Interviewer: The target is the Shewanella sulfurtransferase complex subunit TusB: MILHLIKDTPANSSALNTCLRYARKQTDSILLSGNAVNCLLQAEVLAHLADYKIYVSQEDVAARGLTRFLKQIEQVNYSEFVALSLKYDKVISW

The starting antibody Fv, numbered sequentially along each chain, is: VH: EVHLLESGGNLVQPGGSLRLSCAASGFDLNYLYISWVRQAPGKGLEWVSGVLLVFGKIDYADAVKGRFTITRDNSKNTLYLQMNSLRAEDTAIYYCAKDNVLVPDAPYYSWGQGTLVTVSS VL: DIQMTQSPSSLSASVGDRVTITCQASQDIGNLLAWYQQKPGKAPELRIYDASTLETGVPSRFSGSGSGTDFTFTISSLQPEDIATYYCQQEKNNPYTFGPGTKVDIK

All structures and binding outcomes here are computer predictions, not measurements.

The first variant combines VH Phe55→Tyr and VH Tyr109→Gly. Phe55 rests against target Leu46, Ala50, Ile54 and Ile73, and Tyr109 against target Arg68. Do these mutations disrupt association?

Designer: Yes, predicted association is disrupted, and no reliable pose emerges. A hydroxyl may suit that hydrophobic patch poorly, and glycine removes a whole ring, but either could be responsible.

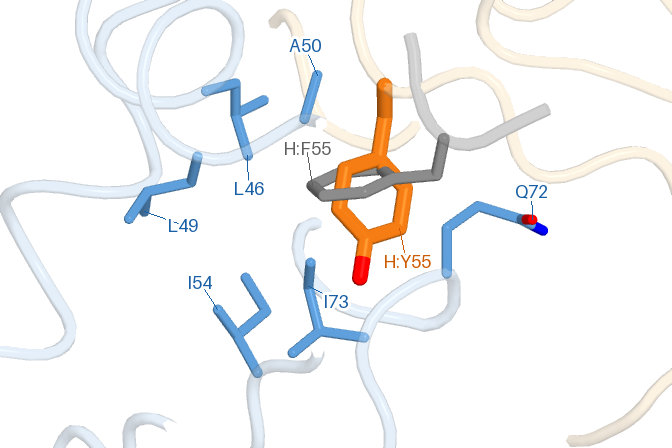
VH Phe55→Tyr near target Leu46, Ala50, Ile54 and Ile73, with the old side chain gray, the new orange and target residues blue. Each close-up shows one of several predicted models, with close polar atoms joined by dashes; a bond that most other predictions lack is treated as absent in the text.

Interviewer: VL Glu91 forms a salt bridge with target Lys71. Which way does affinity move with Glu91→Asp?

Designer: Upward, in the prediction, so this becomes the parent. Asp91 pairs with both target Arg68 and Lys71 and makes a backbone hydrogen bond to Lys71. The shorter side chain probably places its charge better between them.

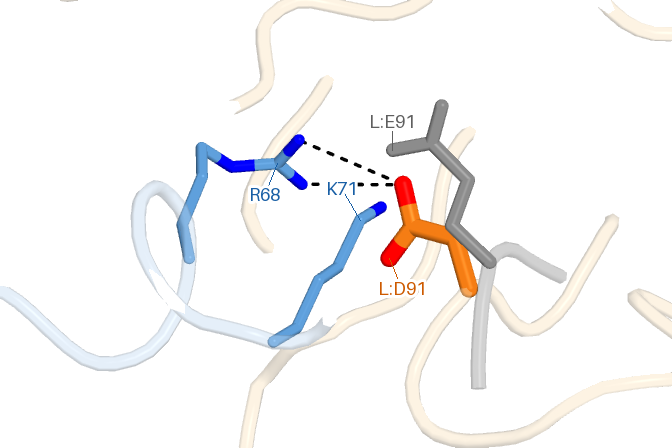
VL Glu91→Asp with target Arg68 and Lys71.

Interviewer: VH Lys57 hydrogen-bonds to target Gln72, and VL Leu32 lies against target Arg68. Is a variant with Lys57→His and Leu32→Thr a poorer binder than the parent?

Designer: Yes, far poorer as modelled, with no dependable pose. Both replacements are shorter and may fall short of their partners, though their effects can't be separated.

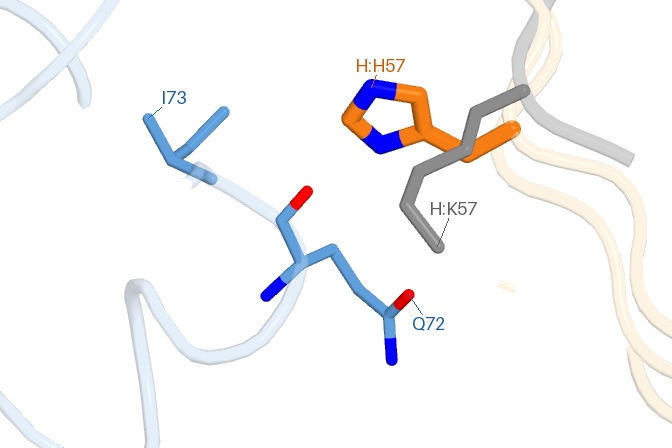
VH Lys57→His beside target Gln72 and Ile73.

Interviewer: Would VH Lys57→Arg with VH Tyr108→Leu be preferred over the parent? Lys57 has that bond to Gln72, and Tyr108 touches target Arg68 and Phe69.

Designer: No, the parent is predicted to bind better. The variant's placement is uncertain, so contacts offer no explanation.

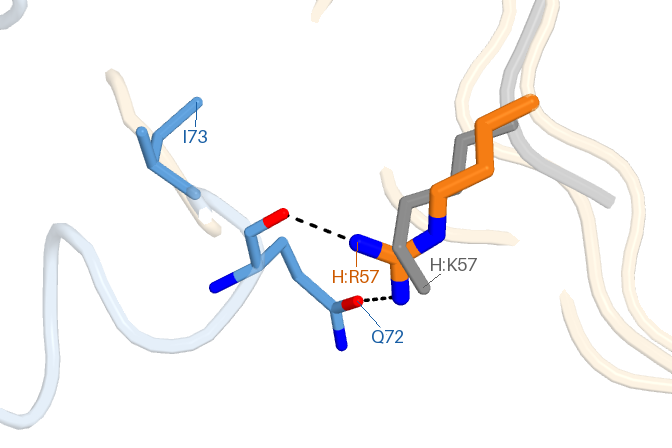
VH Lys57→Arg beside target Gln72 and Ile73.

Interviewer: VH Tyr33 sits against target Gln72. Does Tyr33→His make a tighter or looser binder?

Designer: Much looser, by the prediction, and without a trustworthy pose. A smaller, more polar ring may pack poorly here.

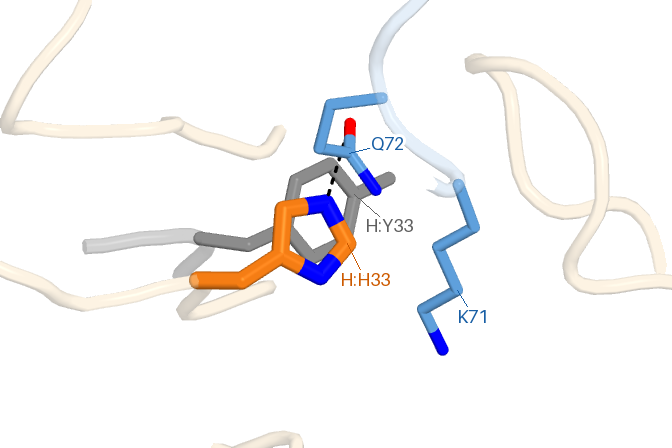
VH Tyr33→His near target Lys71 and Gln72.

Interviewer: VH Val54 touches target Leu46, while VL Asp91 bridges Arg68 and Lys71. Will Val54→Tyr with Asp91→Glu bind worse?

Designer: Yes, it is expected to bind far worse, and no pose is convincing. Restoring glutamate undoes the earlier gain, which probably contributes. Tyrosine may also crowd the target helix.

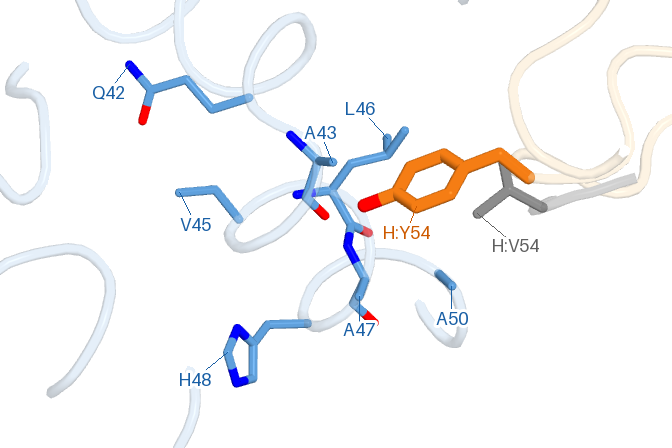
VH Val54→Tyr, laid onto the parent's pose, near target Ala43, Leu46, Ala47 and Ala50.

Interviewer: Does VH Tyr108→Met alone, replacing the ring against target Arg68 and Phe69, disrupt association?

Designer: No, computed association is about the same, and the parent stays. Methionine touches both residues, so an aromatic ring seems unnecessary.

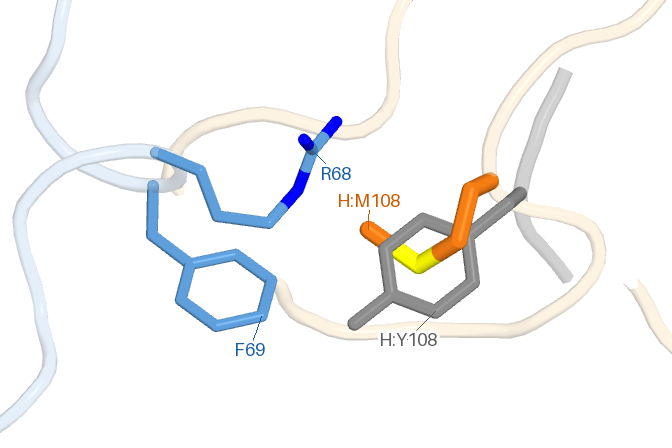
VH Tyr108→Met with target Arg68 and Phe69.

Interviewer: Back to VH Tyr33, against target Gln72. Where does affinity go with Tyr33→Phe?

Designer: Sharply upward in the model, making this the new parent. Phe33 still meets Gln72. VH Tyr31 gains target Ala47, and VH Val54 gains target Ala50 and a backbone hydrogen bond with target Asp51, although VH Lys57 loses its bond to Gln72. Taken with histidine's result, this suggests the position favors a nonpolar ring, which may let neighboring loops settle better.

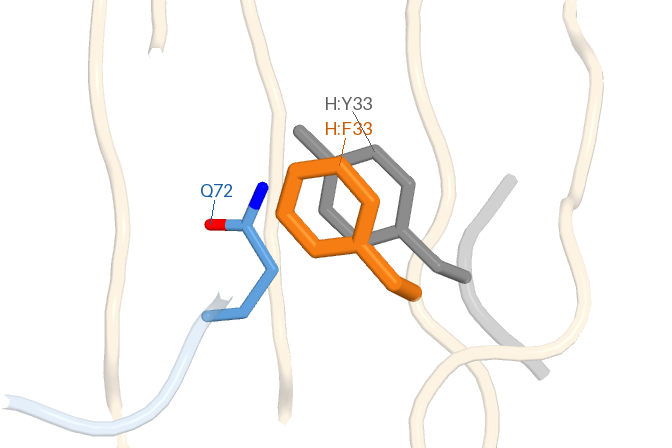
VH Tyr33→Phe against target Gln72.

Interviewer: VH Tyr108 now touches and hydrogen-bonds to target Arg68. Is Tyr108→Pro a poorer binder?

Designer: No, it is predicted to be roughly equivalent, and the parent is kept. Proline makes no lasting target contact, so Tyr108's contacts look dispensable.

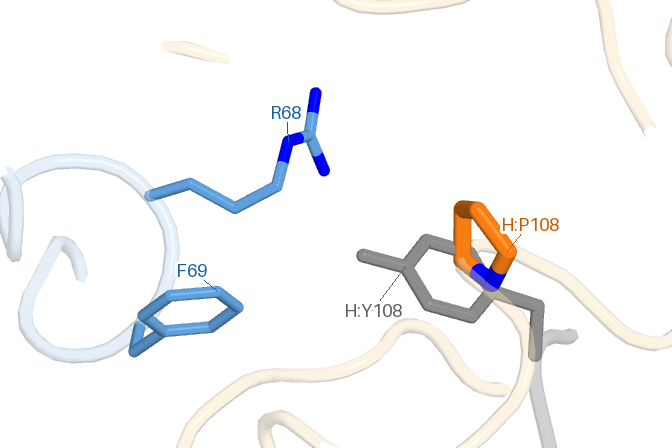
VH Tyr108→Pro near target Arg68 and Phe69.

Interviewer: VH Leu52 grazes target Gln72 and Ile73, and VL Tyr96 hydrogen-bonds to Gln72. Would Leu52→Ala with Tyr96→Lys be preferred?

Designer: No, the parent binds far better in the prediction. Ala52 is out of contact, Lys96 only brushes Gln72, and the pose shifts, taking VH Tyr31 off Leu46 and Ala47. Lost packing or added positive charge near target Lys71 could be the cause.

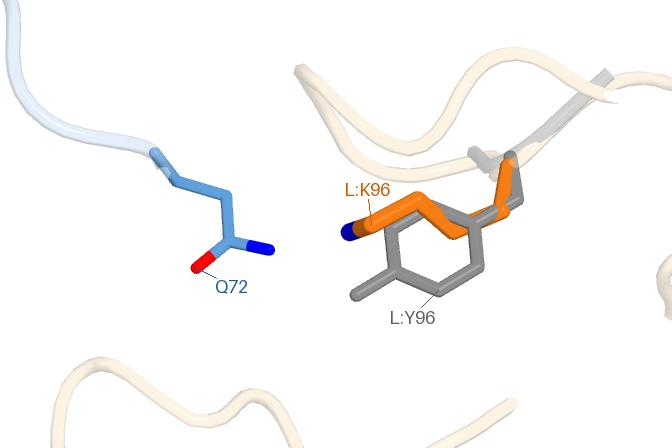
VL Tyr96→Lys near target Gln72, with the parent laid onto the new pose.

Interviewer: VH Tyr31 covers target Leu46 and Ala47, and VL Asp91 pairs with Lys71. Is Tyr31→His with Asp91→Ser tighter or looser?

Designer: Looser, as computed. His31 loses steady contact, while Ser91 hydrogen-bonds to Lys71 but cannot form a salt bridge. Either loss could matter.

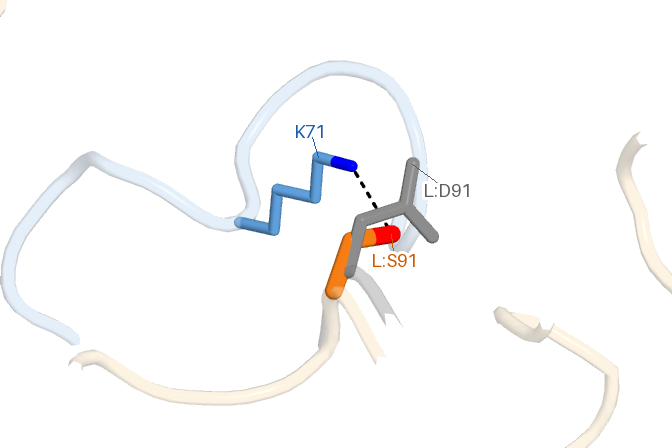
VL Asp91→Ser with target Lys71.

Interviewer: Will VH Leu52→Val alone, at that light contact with target Gln72 and Ile73, bind worse?

Designer: Yes, far worse in the model, with no reliable pose. Such slight contacts don't explain it. Leucine may support the shape of its loop, which would fit the alanine variant too.

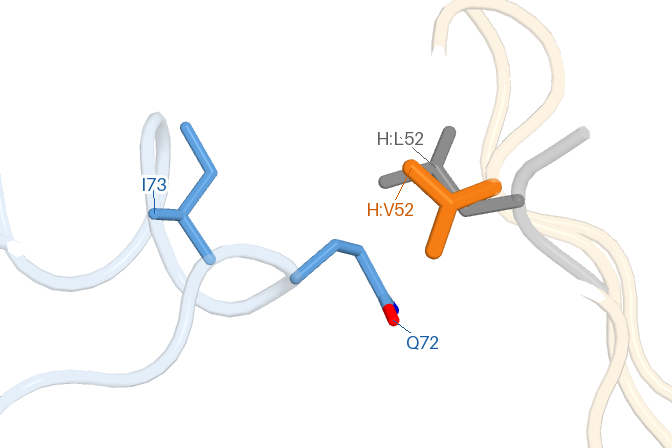
VH Leu52→Val near target Gln72 and Ile73.

Interviewer: Does VH Tyr31→Ala, removing the ring over target Leu46 and Ala47, disrupt association?

Designer: Yes, predicted association weakens. Ala31 makes no stable contact, and VH Val54 loses its backbone bond with Asp51. Both also happen in the His31 variant, so tyrosine probably helps seat this edge of the interface.

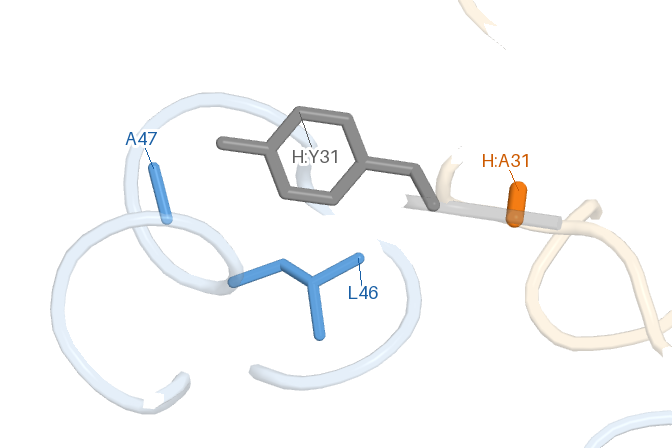
VH Tyr31→Ala beside target Leu46 and Ala47.

Interviewer: Neither VH Asp105 nor VL Ser52 steadily touches the target. Which way does affinity move with Asp105→Thr and Ser52→Thr?

Designer: Upward, according to the model, and both carry into the new parent. Neither threonine makes steady contact, but VH Val103 gains target Leu41 and Gln42, and VH Asp99 gains a salt bridge with Arg68. The effect seems indirect, perhaps through the shape of CDR-H3, and neither mutation can be credited alone.

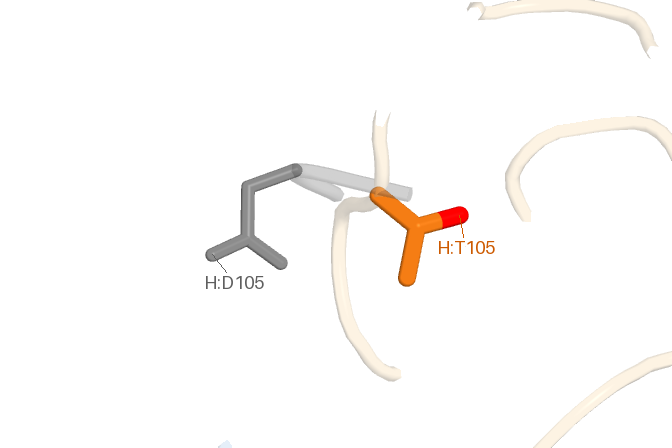
VH Asp105→Thr, with no target residue close enough to draw.

Interviewer: VH Val103 lies against target Leu41, Gln42 and Ala43. Is Val103→Asn a poorer binder?

Designer: Yes, it is predicted to be poorer. Asparagine gives up those contacts and only skims target Phe69, while the Asp99 bridge to Arg68 disappears. A polar amide probably suits this largely nonpolar spot less well.

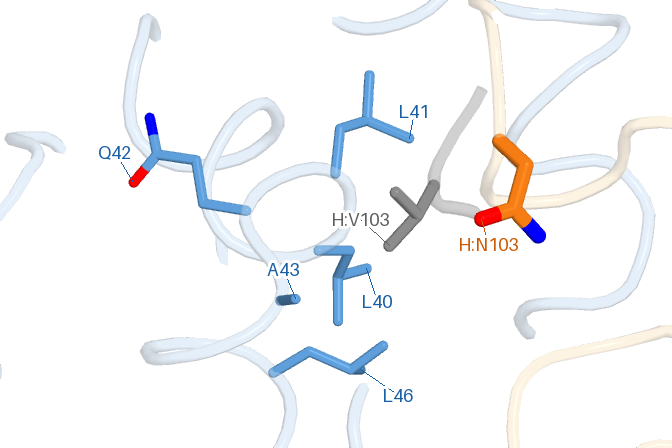
VH Val103→Asn near target Leu41, Gln42 and Ala43.

Interviewer: VL Asn93 has no steady target contact. Would Asn93→Lys be preferred?

Designer: No, neither is predicted to bind appreciably better, so the parent stands. Lysine also stays clear of the target, which may be why its charge is tolerated.

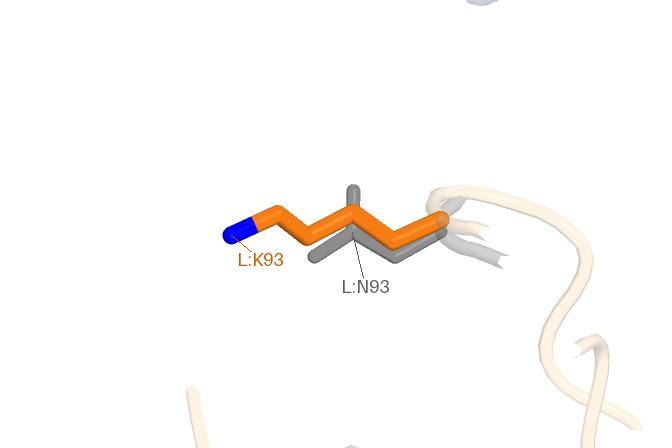
VL Asn93→Lys, with no target residue close enough to draw.

Interviewer: VH Tyr109 hydrogen-bonds to target Arg68. Is Tyr109→Glu tighter or looser?

Designer: Far looser as modelled, with no credible pose, even though glutamate could in principle pair with arginine. The ring may support the loop, or another acid may sit badly among the binder's aspartates around Arg68.

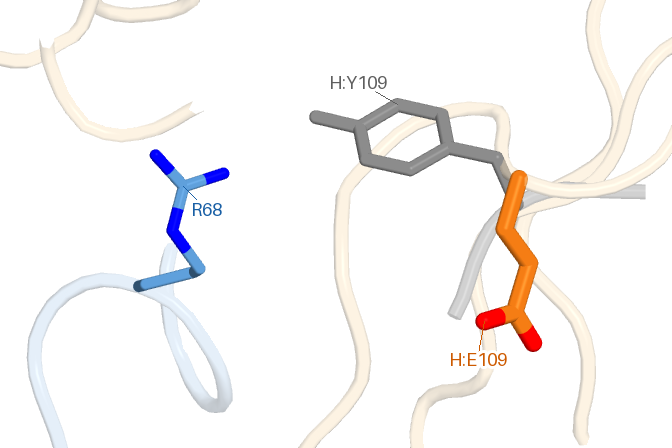
VH Tyr109→Glu near target Arg68.

Interviewer: Which design is best overall?

Designer: The one carrying VH Tyr33→Phe, VH Asp105→Thr, VL Ser52→Thr and VL Glu91→Asp. It is predicted to bind far better than the start, with a confidently modelled interface: VH: EVHLLESGGNLVQPGGSLRLSCAASGFDLNYLFISWVRQAPGKGLEWVSGVLLVFGKIDYADAVKGRFTITRDNSKNTLYLQMNSLRAEDTAIYYCAKDNVLVPTAPYYSWGQGTLVTVSS VL: DIQMTQSPSSLSASVGDRVTITCQASQDIGNLLAWYQQKPGKAPELRIYDATTLETGVPSRFSGSGSGTDFTFTISSLQPEDIATYYCQQDKNNPYTFGPGTKVDIK

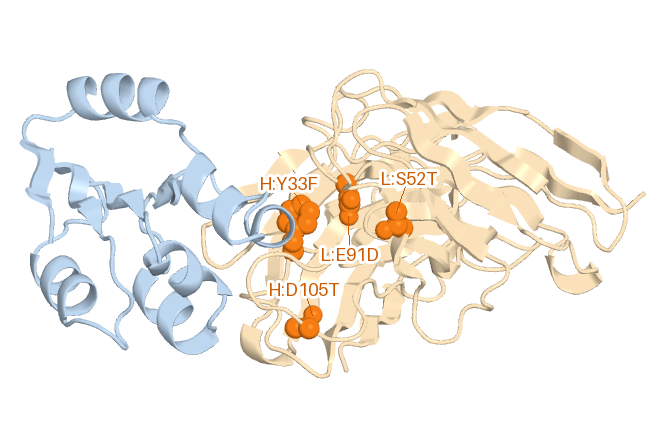
The final complex, with the target pale blue, the binder pale orange and side chains that differ from the start as orange spheres.

Interviewer: What does this target want from a binder?

Designer: The predictions favor nonpolar packing on one patch and well-placed acids on the other. VH Phe55 and Leu102 cover target Leu40, Leu46 and Ile73, VH Val103 and Pro104 meet target Leu41, and VH Tyr31 lies along the helix at Leu46 and Ala47.

Target Arg68 and Lys71 are met by VH Asp99, VL Asp50 and VL Asp91, where aspartate is favored over glutamate. Target Gln72 favors a nonpolar ring at VH 33, with hydrogen bonds from VL Asn94 and Tyr96.

The predictions also favor keeping VH Leu52 and Tyr109, despite their modest contacts, whereas VH 108 and VL 93 tolerate the single mutations tried. They disfavor shrinking VH 31 or 52, putting histidine at VH 33 or asparagine at VH 103, and adding an acid at VH 109 simply because an arginine is nearby.